# Side-chain changes in a minibinder against ribonuclease VapC

A helical phenylalanine, accompanied by leucines, a proline and several polar residues, marks the site on the bacterial ribonuclease VapC where an 84-residue minibinder was modeled. All structures and outcomes here were computed rather than measured, so every effect on binding is a prediction.

Target sequence: MKLMLDTNICIYLIKKHPVSVLDRFRSFQVGTIGISIITLAELLYGVAKSRDPARNREALSEFTAPLEVAPFDTDAAAEYGRVRTVLEKQGRLIGAMDLLIAAHAVSLDVTLITNNIAEFKRVPRLNVENWL

Starting binder: EKEKEALKSRKSSLEKYERAKRVLRFLGFEVDKEKLAEAFLKEYEKSSKSKPIKVDLYVEGDKITITVSVGDDKVKVEGKRKKR

Here is the predicted structure of the unmutated complex.
Amino acid sequence: MKLMLDTNICIYLIKKHPVSVLDRFRSFQVGTIGISIITLAELLYGVAKSRDPARNREALSEFTAPLEVAPFDTDAAAEYGRVRTVLEKQGRLIGAMDLLIAAHAVSLDVTLITNNIAEFKRVPRLNVENWL
Amino acid sequence: EKEKEALKSRKSSLEKYERAKRVLRFLGFEVDKEKLAEAFLKEYEKSSKSKPIKVDLYVEGDKITITVSVGDDKVKVEGKRKKR
């Protein structure tokens, strides 16, 4: 895995719109792109609360099939502690789920794909790209 | 115990087959479904706990190659991207 998607980019890909994001995703080899297990949990929550959970679970299953789903291990937990401390001292704390995802991407030395550059660029040692 | 291992091996092979179909659907590729199924069945007969089925999907432009393998034995199936 070299690229990690945030939750918002995943939603665009599941909906297959905008086409530019889908085309960008399809340009990479299978296994190059992944998500944090934290992102999968958020997506599964979205499926569970949706009006049509069965349909949305199938759509999620098709989306995740070409992806790596990375477990949140002790290296990710260590980076979370470091990143959180830095951001708190700077008064630049970000949302809790975004922080876990950012720390996870740092721990794996991967680029985070997000449409929220302003939030994630605050995280030290995190490479970010916007596919929009 | 032997029955449990056989069931796990068969289930794992089916899951890999179903995953390959989902990948093809999401990426927008078509493949000869009979050839894909035959590749999995052939390799399943050769598989064991120590030599599981492996699946590799390689994209090159509008072509995808699915390699189904057990140890050194490989079966390749080619597919093409659907037109928009």

At the start, the binder's second helix placed Phe26 among VapC Leu13, Lys16, Leu22, Phe25, Glu62 and Phe63. Binder Arg19, Arg22, Val23, Arg25 and Leu27 made the surrounding contacts, while residues 57 to 59 of its first strand lay along VapC loop residues Gln29 and Val30. Each variant was built on, and compared with, the best design so far, and its changes were carried forward only if it improved on that design.

## 1. Leu57Met + Val59Glu

With Leu57Met + Val59Glu, predicted affinity fell sharply. Binder Leu57 had rested against VapC Val30, and Val59 had made a backbone hydrogen bond to VapC Gln29. The variant gave no reliable model of the complex. A charge at position 59 may have been costly, but the two changes were not separated.

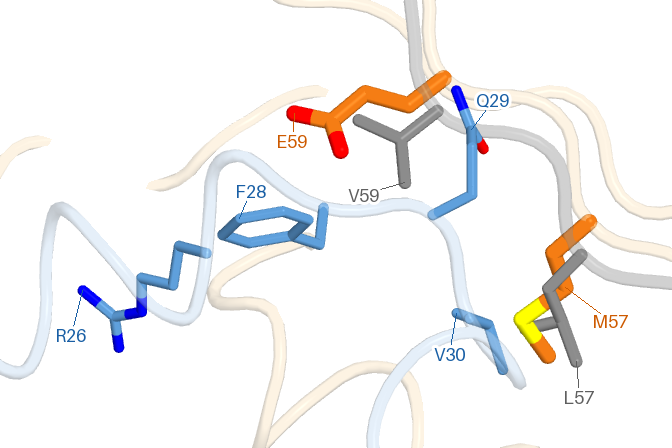
Leu57Met + Val59Glu overlaid on the earlier complex, with old side chains gray, new ones orange, and VapC Arg26, Phe28, Gln29 and Val30 blue. Throughout, dashed lines are the polar contacts of just the one model drawn; the text follows the consensus of the predictions, so the two can differ.

## 2. Arg22Tyr + Tyr58Leu

Arg22Tyr + Tyr58Leu was predicted to be strongly deleterious. Binder Arg22 had hydrogen-bonded to VapC Ser61 and lain against Glu62, while binder Tyr58 had touched VapC Gln29. A rigid, uncharged ring may suit the Ser61 and Glu62 patch poorly, although the variant could not be placed with confidence.

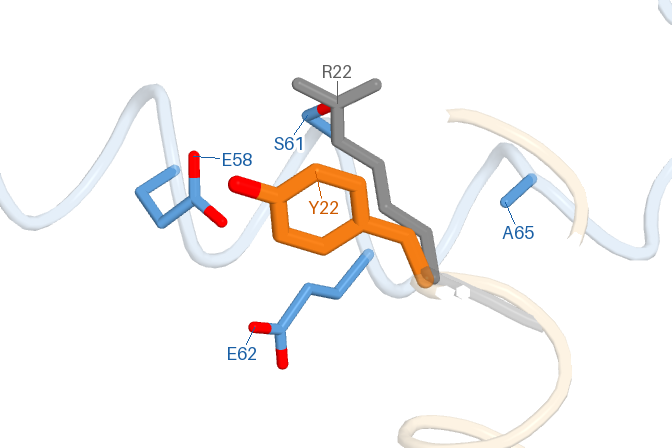
Arg22Tyr overlaid on the earlier complex, beside VapC Glu58, Ser61, Glu62 and Ala65.

## 3. Gly28Pro + Tyr58Ser

Gly28Pro + Tyr58Ser lowered predicted affinity greatly and left the binding arrangement uncertain. Binder Gly28 had only grazed VapC Arg26, but proline restricts the backbone and could have strained this loop. Serine also removed the ring that had met VapC Gln29. Either change could have been responsible.

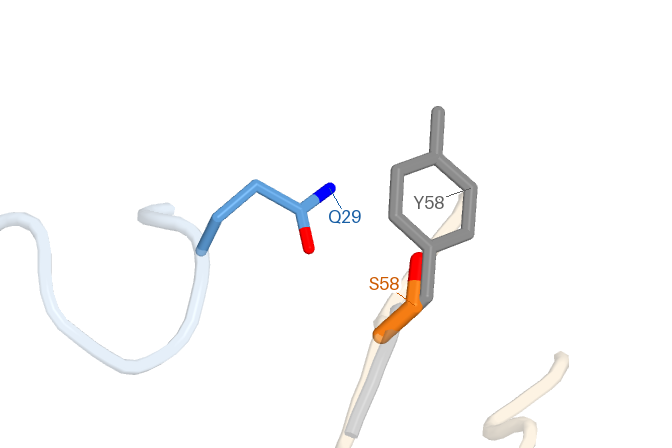
Tyr58Ser overlaid on the earlier complex, beside VapC Gln29.

## 4. Arg22Lys + Val59Ile

After Arg22Lys + Val59Ile, predicted affinity rose sharply. Binder Lys22 preserved the hydrogen bond to VapC Ser61 and the contact with Glu62. Binder Ile59 kept the backbone bond to VapC Gln29 and now also packed against it. The extra carbon may have improved the fit, though neither change was tested alone. Both were carried forward.

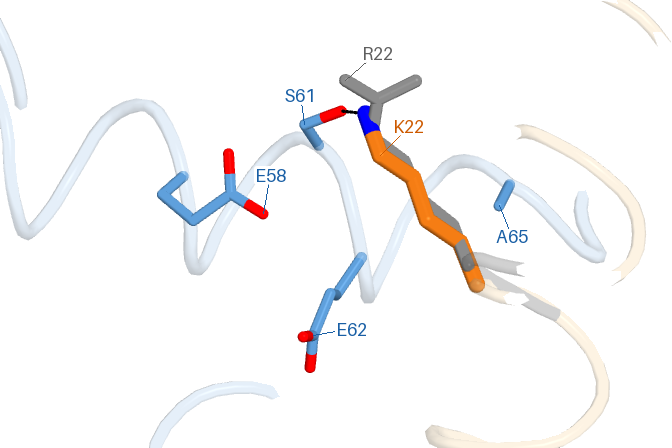
Arg22Lys with VapC Glu58, Ser61, Glu62 and Ala65.

## 5. Glu1Ser + Leu57Tyr

Glu1Ser + Leu57Tyr was predicted to be beneficial, and both changes were retained. Binder Leu57 had by then only brushed VapC Gln29 and Val30, whereas tyrosine settled against Val30. Binder position 1 made no persistent target contact in either form, making the larger side chain at 57 the likelier, though unproven, cause.

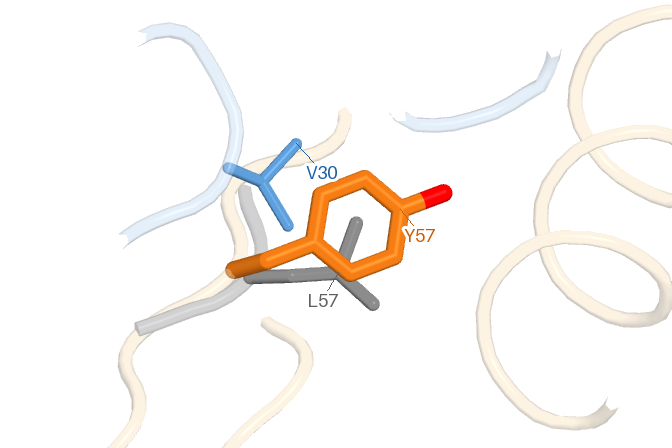
Leu57Tyr beside VapC Val30.

## 6. Tyr58Phe + Ile59Trp

Tyr58Phe + Ile59Trp brought a large fall in predicted affinity. Binder Trp59 kept the backbone bond and spread over VapC Phe28, Gln29 and Val30, but binder Phe58 lost most of tyrosine's contact with Gln29. The bulky indole may have disturbed the strand's fit, or the missing hydroxyl may have mattered.

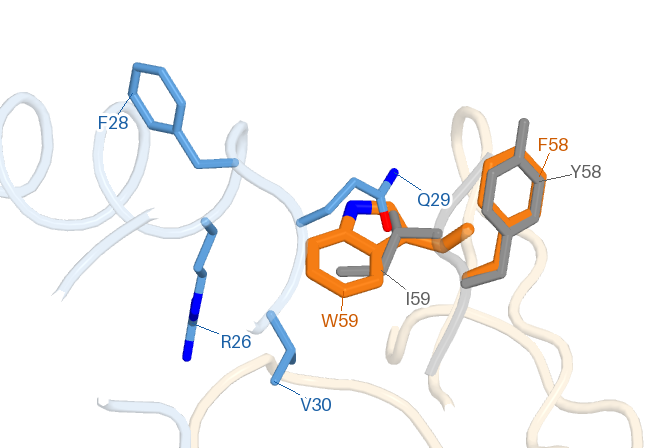
Tyr58Phe + Ile59Trp with VapC Arg26, Phe28, Gln29 and Val30.

## 7. Phe26Lys + Gly28Gln

For Phe26Lys + Gly28Gln, predicted affinity fell steeply, and no dependable complex emerged. Binder Phe26 had occupied the largely nonpolar pocket lined by VapC Leu13, Leu22, Phe25 and Phe63. Burying a charged lysine there would probably be costly, though losing the flexible glycine could also have contributed.

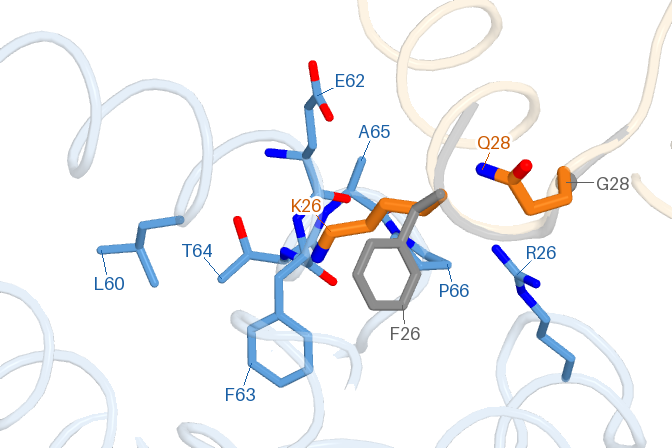
Phe26Lys + Gly28Gln overlaid on the earlier complex, near VapC Arg26, Glu62, Phe63 and Pro66.

## 8. Glu60Asp

Glu60Asp was predicted to be neutral and was not retained. Neither side chain at this binder strand position contacted VapC consistently, so shortening it while keeping its charge presumably left the interface undisturbed.

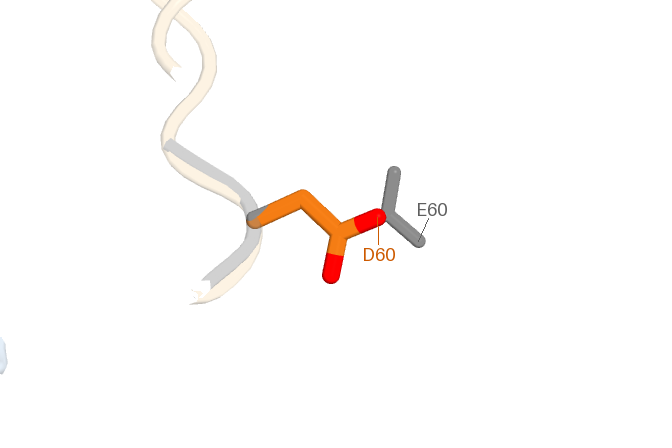
Glu60Asp, with no VapC residue close enough to be drawn.

## 9. Arg19Phe

Arg19Phe reduced predicted affinity. Binder Arg19 had both leaned on VapC Ala65 and hydrogen-bonded to its backbone. Phenylalanine kept the packing but has no side-chain donor, which probably explains the decline. Binder Lys22 also lost its packing against VapC Ser61.

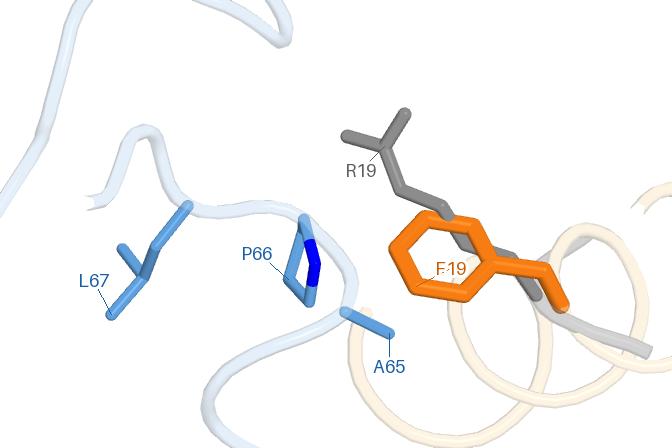
Arg19Phe beside VapC Ala65, Pro66 and Leu67.

## 10. Phe26Trp

Phe26Trp was predicted to be deleterious. Tryptophan stayed in the pocket but exchanged contact with VapC Glu62 for Pro66. Binder Leu27 lost its backbone bond to VapC Arg26, and binder Lys22 its packing against VapC Ser61, suggesting that the larger ring had nudged the helix.

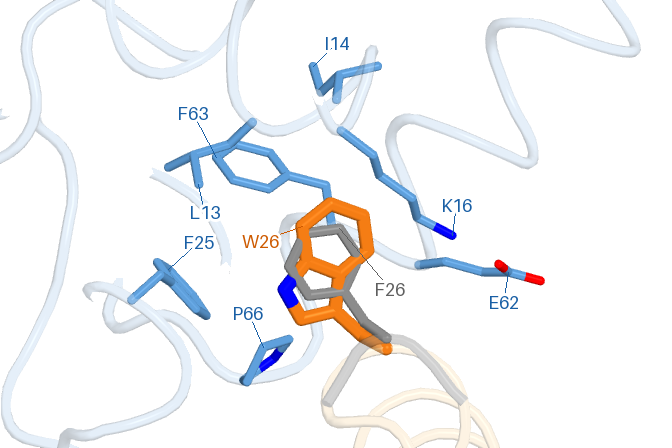
Phe26Trp among VapC Leu13, Lys16, Phe25, Glu62, Phe63 and Pro66.

## 11. Ser9Met

With Ser9Met, predicted affinity rose, and the variant became the best design so far. This binder loop position had no lasting contact with VapC before or after, so the contacts do not explain the gain.

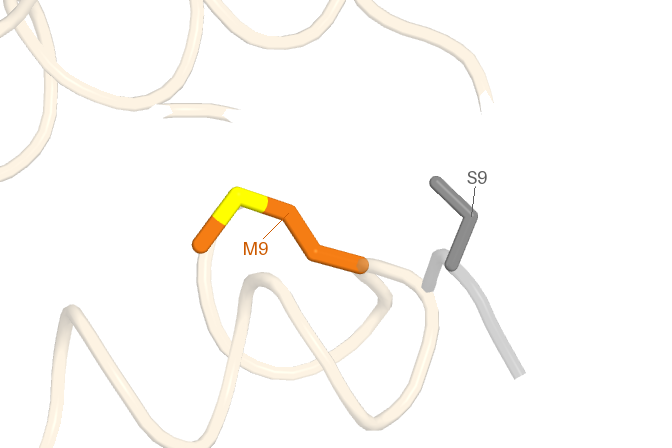
Ser9Met, with the old binder overlaid on the new complex and no VapC residue near enough to show.

## 12. Arg19Val

Arg19Val caused predicted affinity to fall. The short valine scarcely reached VapC Ala65 and could not replace arginine's hydrogen bond to that backbone. Together with Arg19Phe, this suggested that binder position 19 needs both length and a polar tip.

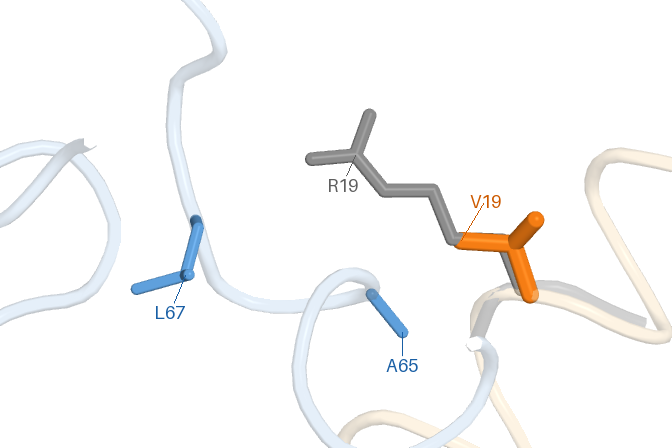
Arg19Val beside VapC Ala65 and Leu67.

## 13. Phe26Tyr + Arg81Gln

The prediction for Phe26Tyr + Arg81Gln was deleterious. Binder Tyr26 kept the pocket contacts and gained a hydrogen bond to the backbone of VapC Leu13, but lost the backbone bond to VapC Arg26. Binder Ile59 also stopped packing against VapC Gln29. Position 81 remained marginal, so accommodating the hydroxyl was a plausible cost, though it was not isolated.

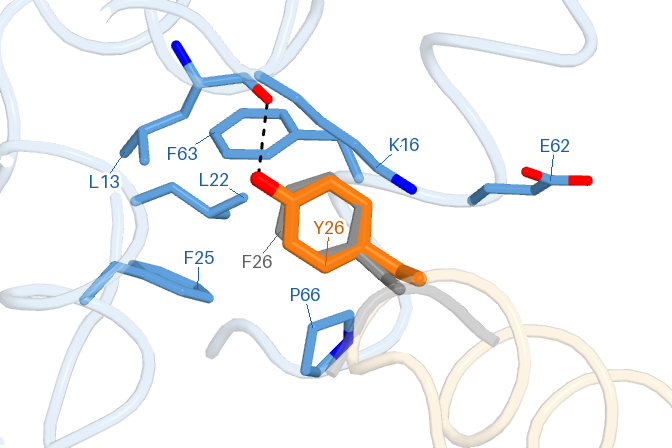
Phe26Tyr among VapC Leu13, Lys16, Leu22, Phe25, Glu62, Phe63 and Pro66.

## 14. Val23Ile + Leu27Tyr

Val23Ile + Leu27Tyr left predicted affinity about the same. Both new side chains reached VapC Val30, the tyrosine also lay against VapC Arg26, and binder Lys22 gained contact with VapC Ala65. The broader packing brought no net advantage, and the pair was set aside.

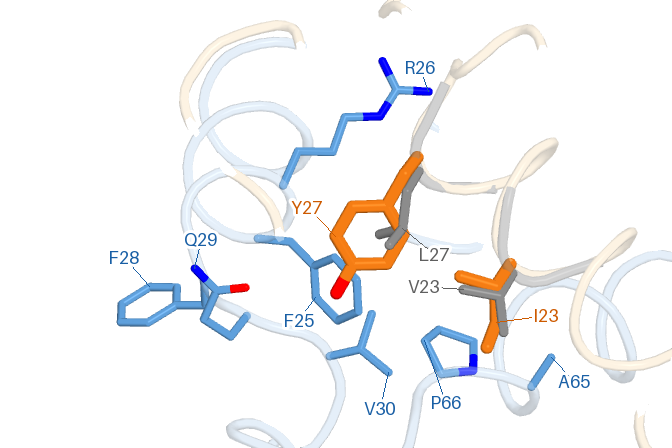
Val23Ile + Leu27Tyr near VapC Phe25, Arg26, Val30, Ala65 and Pro66.

## 15. Ile59Asp

Ile59Asp was predicted to be deleterious. Aspartate kept the backbone bond to VapC Gln29 but gave up the packing, and its charge may have been hard to accommodate so near the loop. Elsewhere, binder Arg19 gained a hydrogen bond to the backbone of VapC Leu67, while binder Arg81 approached the similarly charged VapC Arg26.

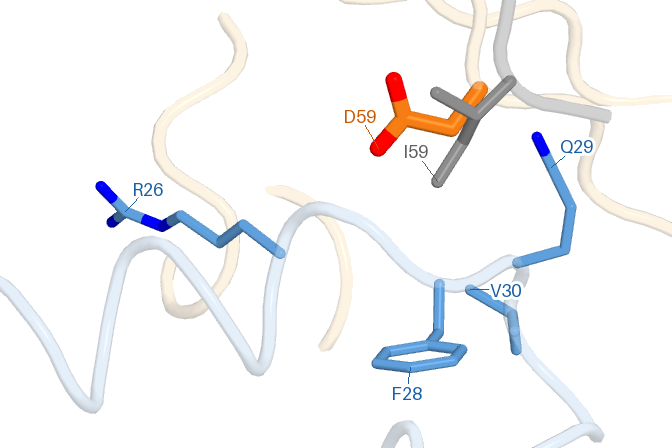
Ile59Asp with VapC Arg26, Phe28, Gln29 and Val30.

## 16. Leu27Phe + Tyr57Phe

With Leu27Phe + Tyr57Phe, predicted affinity fell sharply. Binder Phe27 touched more of the target but lost the backbone bond to VapC Arg26, while binder Phe57 still met VapC Val30. Packing also disappeared between binder Phe26 and VapC Glu62, and between binder Ile59 and VapC Gln29. These scattered losses suggested poorer seating, attributable to either change or both.

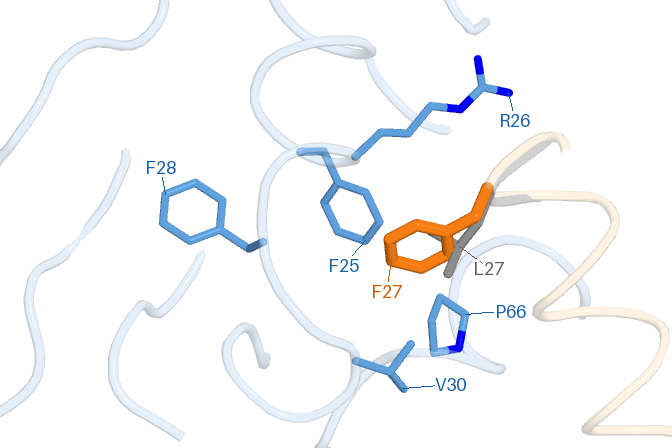
Leu27Phe with VapC Phe25, Arg26, Phe28, Val30 and Pro66.

## 17. Arg19Leu + Gly28Trp

Arg19Leu + Gly28Trp was predicted to be highly deleterious. Binder Leu19 touched VapC Ala65 without hydrogen-bonding to it. The new tryptophan rested on VapC Arg26, but binder Leu27 lost its backbone bond to that residue. Added nonpolar contact apparently could not compensate for the lost bonds.

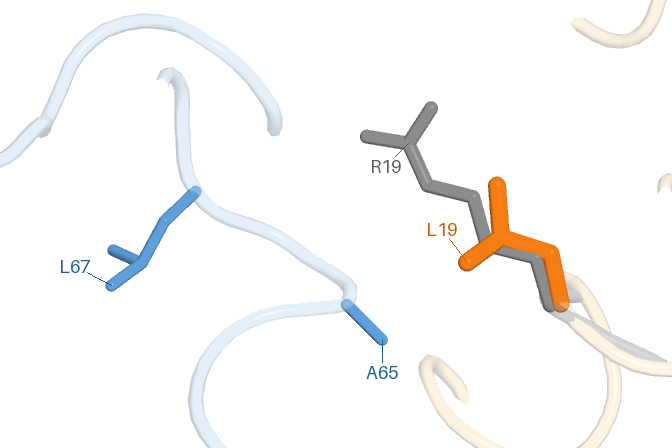
Arg19Leu beside VapC Ala65 and Leu67.

## 18. Leu27Tyr + Ile59Gln

Leu27Tyr + Ile59Gln was predicted to be neutral and was not kept. Both new residues retained their backbone bonds and hydrogen-bonded to the backbone of VapC Phe28. Glutamine also bonded to the backbone of VapC Arg26 but no longer packed against Gln29. Binder Arg19, Lys22 and Val23 gained contacts too. The gains may only have offset the lost packing and the cost of taking polar groups out of water.

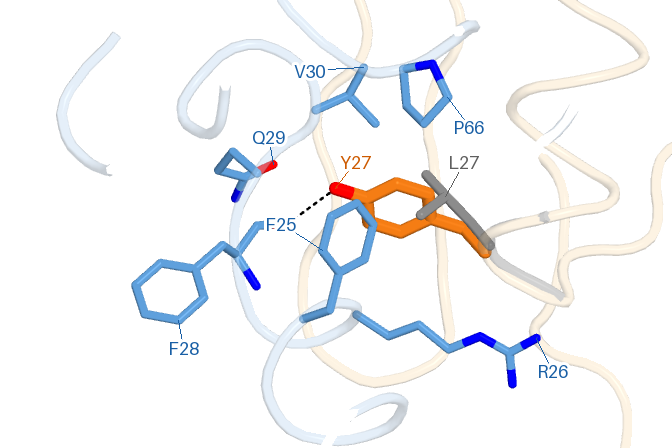
Leu27Tyr with VapC Phe25, Arg26, Phe28, Gln29, Val30 and Pro66.

## 19. Arg19Met + Val23Leu

After Arg19Met + Val23Leu, predicted affinity fell greatly, and the binder shifted on the target. Both positions left VapC Ala65, methionine moving to Val30 and Pro66 and leucine keeping only Pro66. Despite new contacts elsewhere, binder Lys22 lost its bond to VapC Ser61 and its contact with Glu62, and binder Phe26 parted from VapC Leu22. The original pair probably helped hold the helix in register.

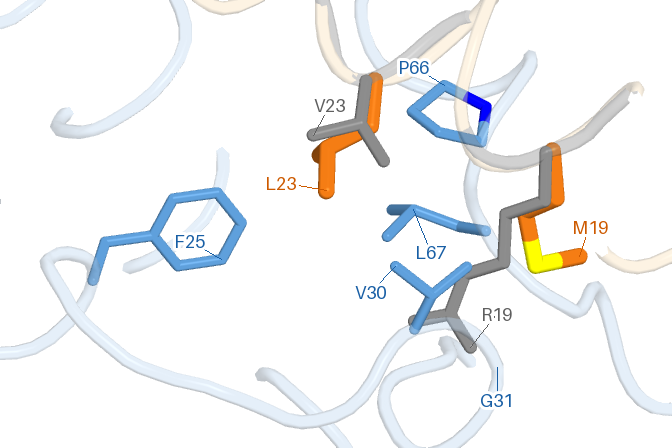
Arg19Met + Val23Leu, with the old binder overlaid on the new complex, near VapC Phe25, Val30, Pro66 and Leu67.

## What VapC wants from a binder

The best design overall was variant 11, which carried Glu1Ser + Ser9Met + Arg22Lys + Leu57Tyr + Val59Ile. Its interface was modeled with confidence, and its predicted affinity was far above that of the start.

Final binder: SKEKEALKMRKSSLEKYERAKKVLRFLGFEVDKEKLAEAFLKEYEKSSKSKPIKVDYYIEGDKITITVSVGDDKVKVEGKRKKR

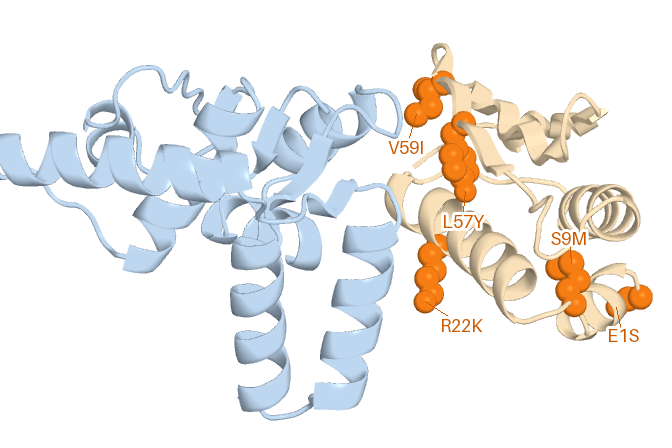
The final complex, with VapC pale blue, the binder pale orange and side chains that differ from the start as orange spheres.

On the binder's helix, the predictions favor phenylalanine at position 26, filling the pocket around VapC Phe25 and Phe63, and arginine at 19, bonding to the backbone of VapC Ala65. Binder Lys22 and Arg25 suit the polar patch at VapC Ser61 and Glu62. Valine at 23 and leucine at 27 suffice, with isoleucine and tyrosine tolerated together. Every variant seen to lose a backbone bond to VapC Arg26 fared worse.

On the strand, the predictions favor tyrosines at 57 and 58 and isoleucine at 59, covering VapC Val30 and Gln29 and keeping the backbone bond to Gln29, although this evidence came mostly from paired changes. Methionine at 9 is favored for reasons the contacts leave open. The models argue against nonpolar residues at 19, a larger or more polar residue at 26, an acid at 59 and, less certainly, tryptophan at 59 or replacement of binder Gly28. Extra contacts offered no predicted benefit when they came at the expense of the existing hydrogen bonds.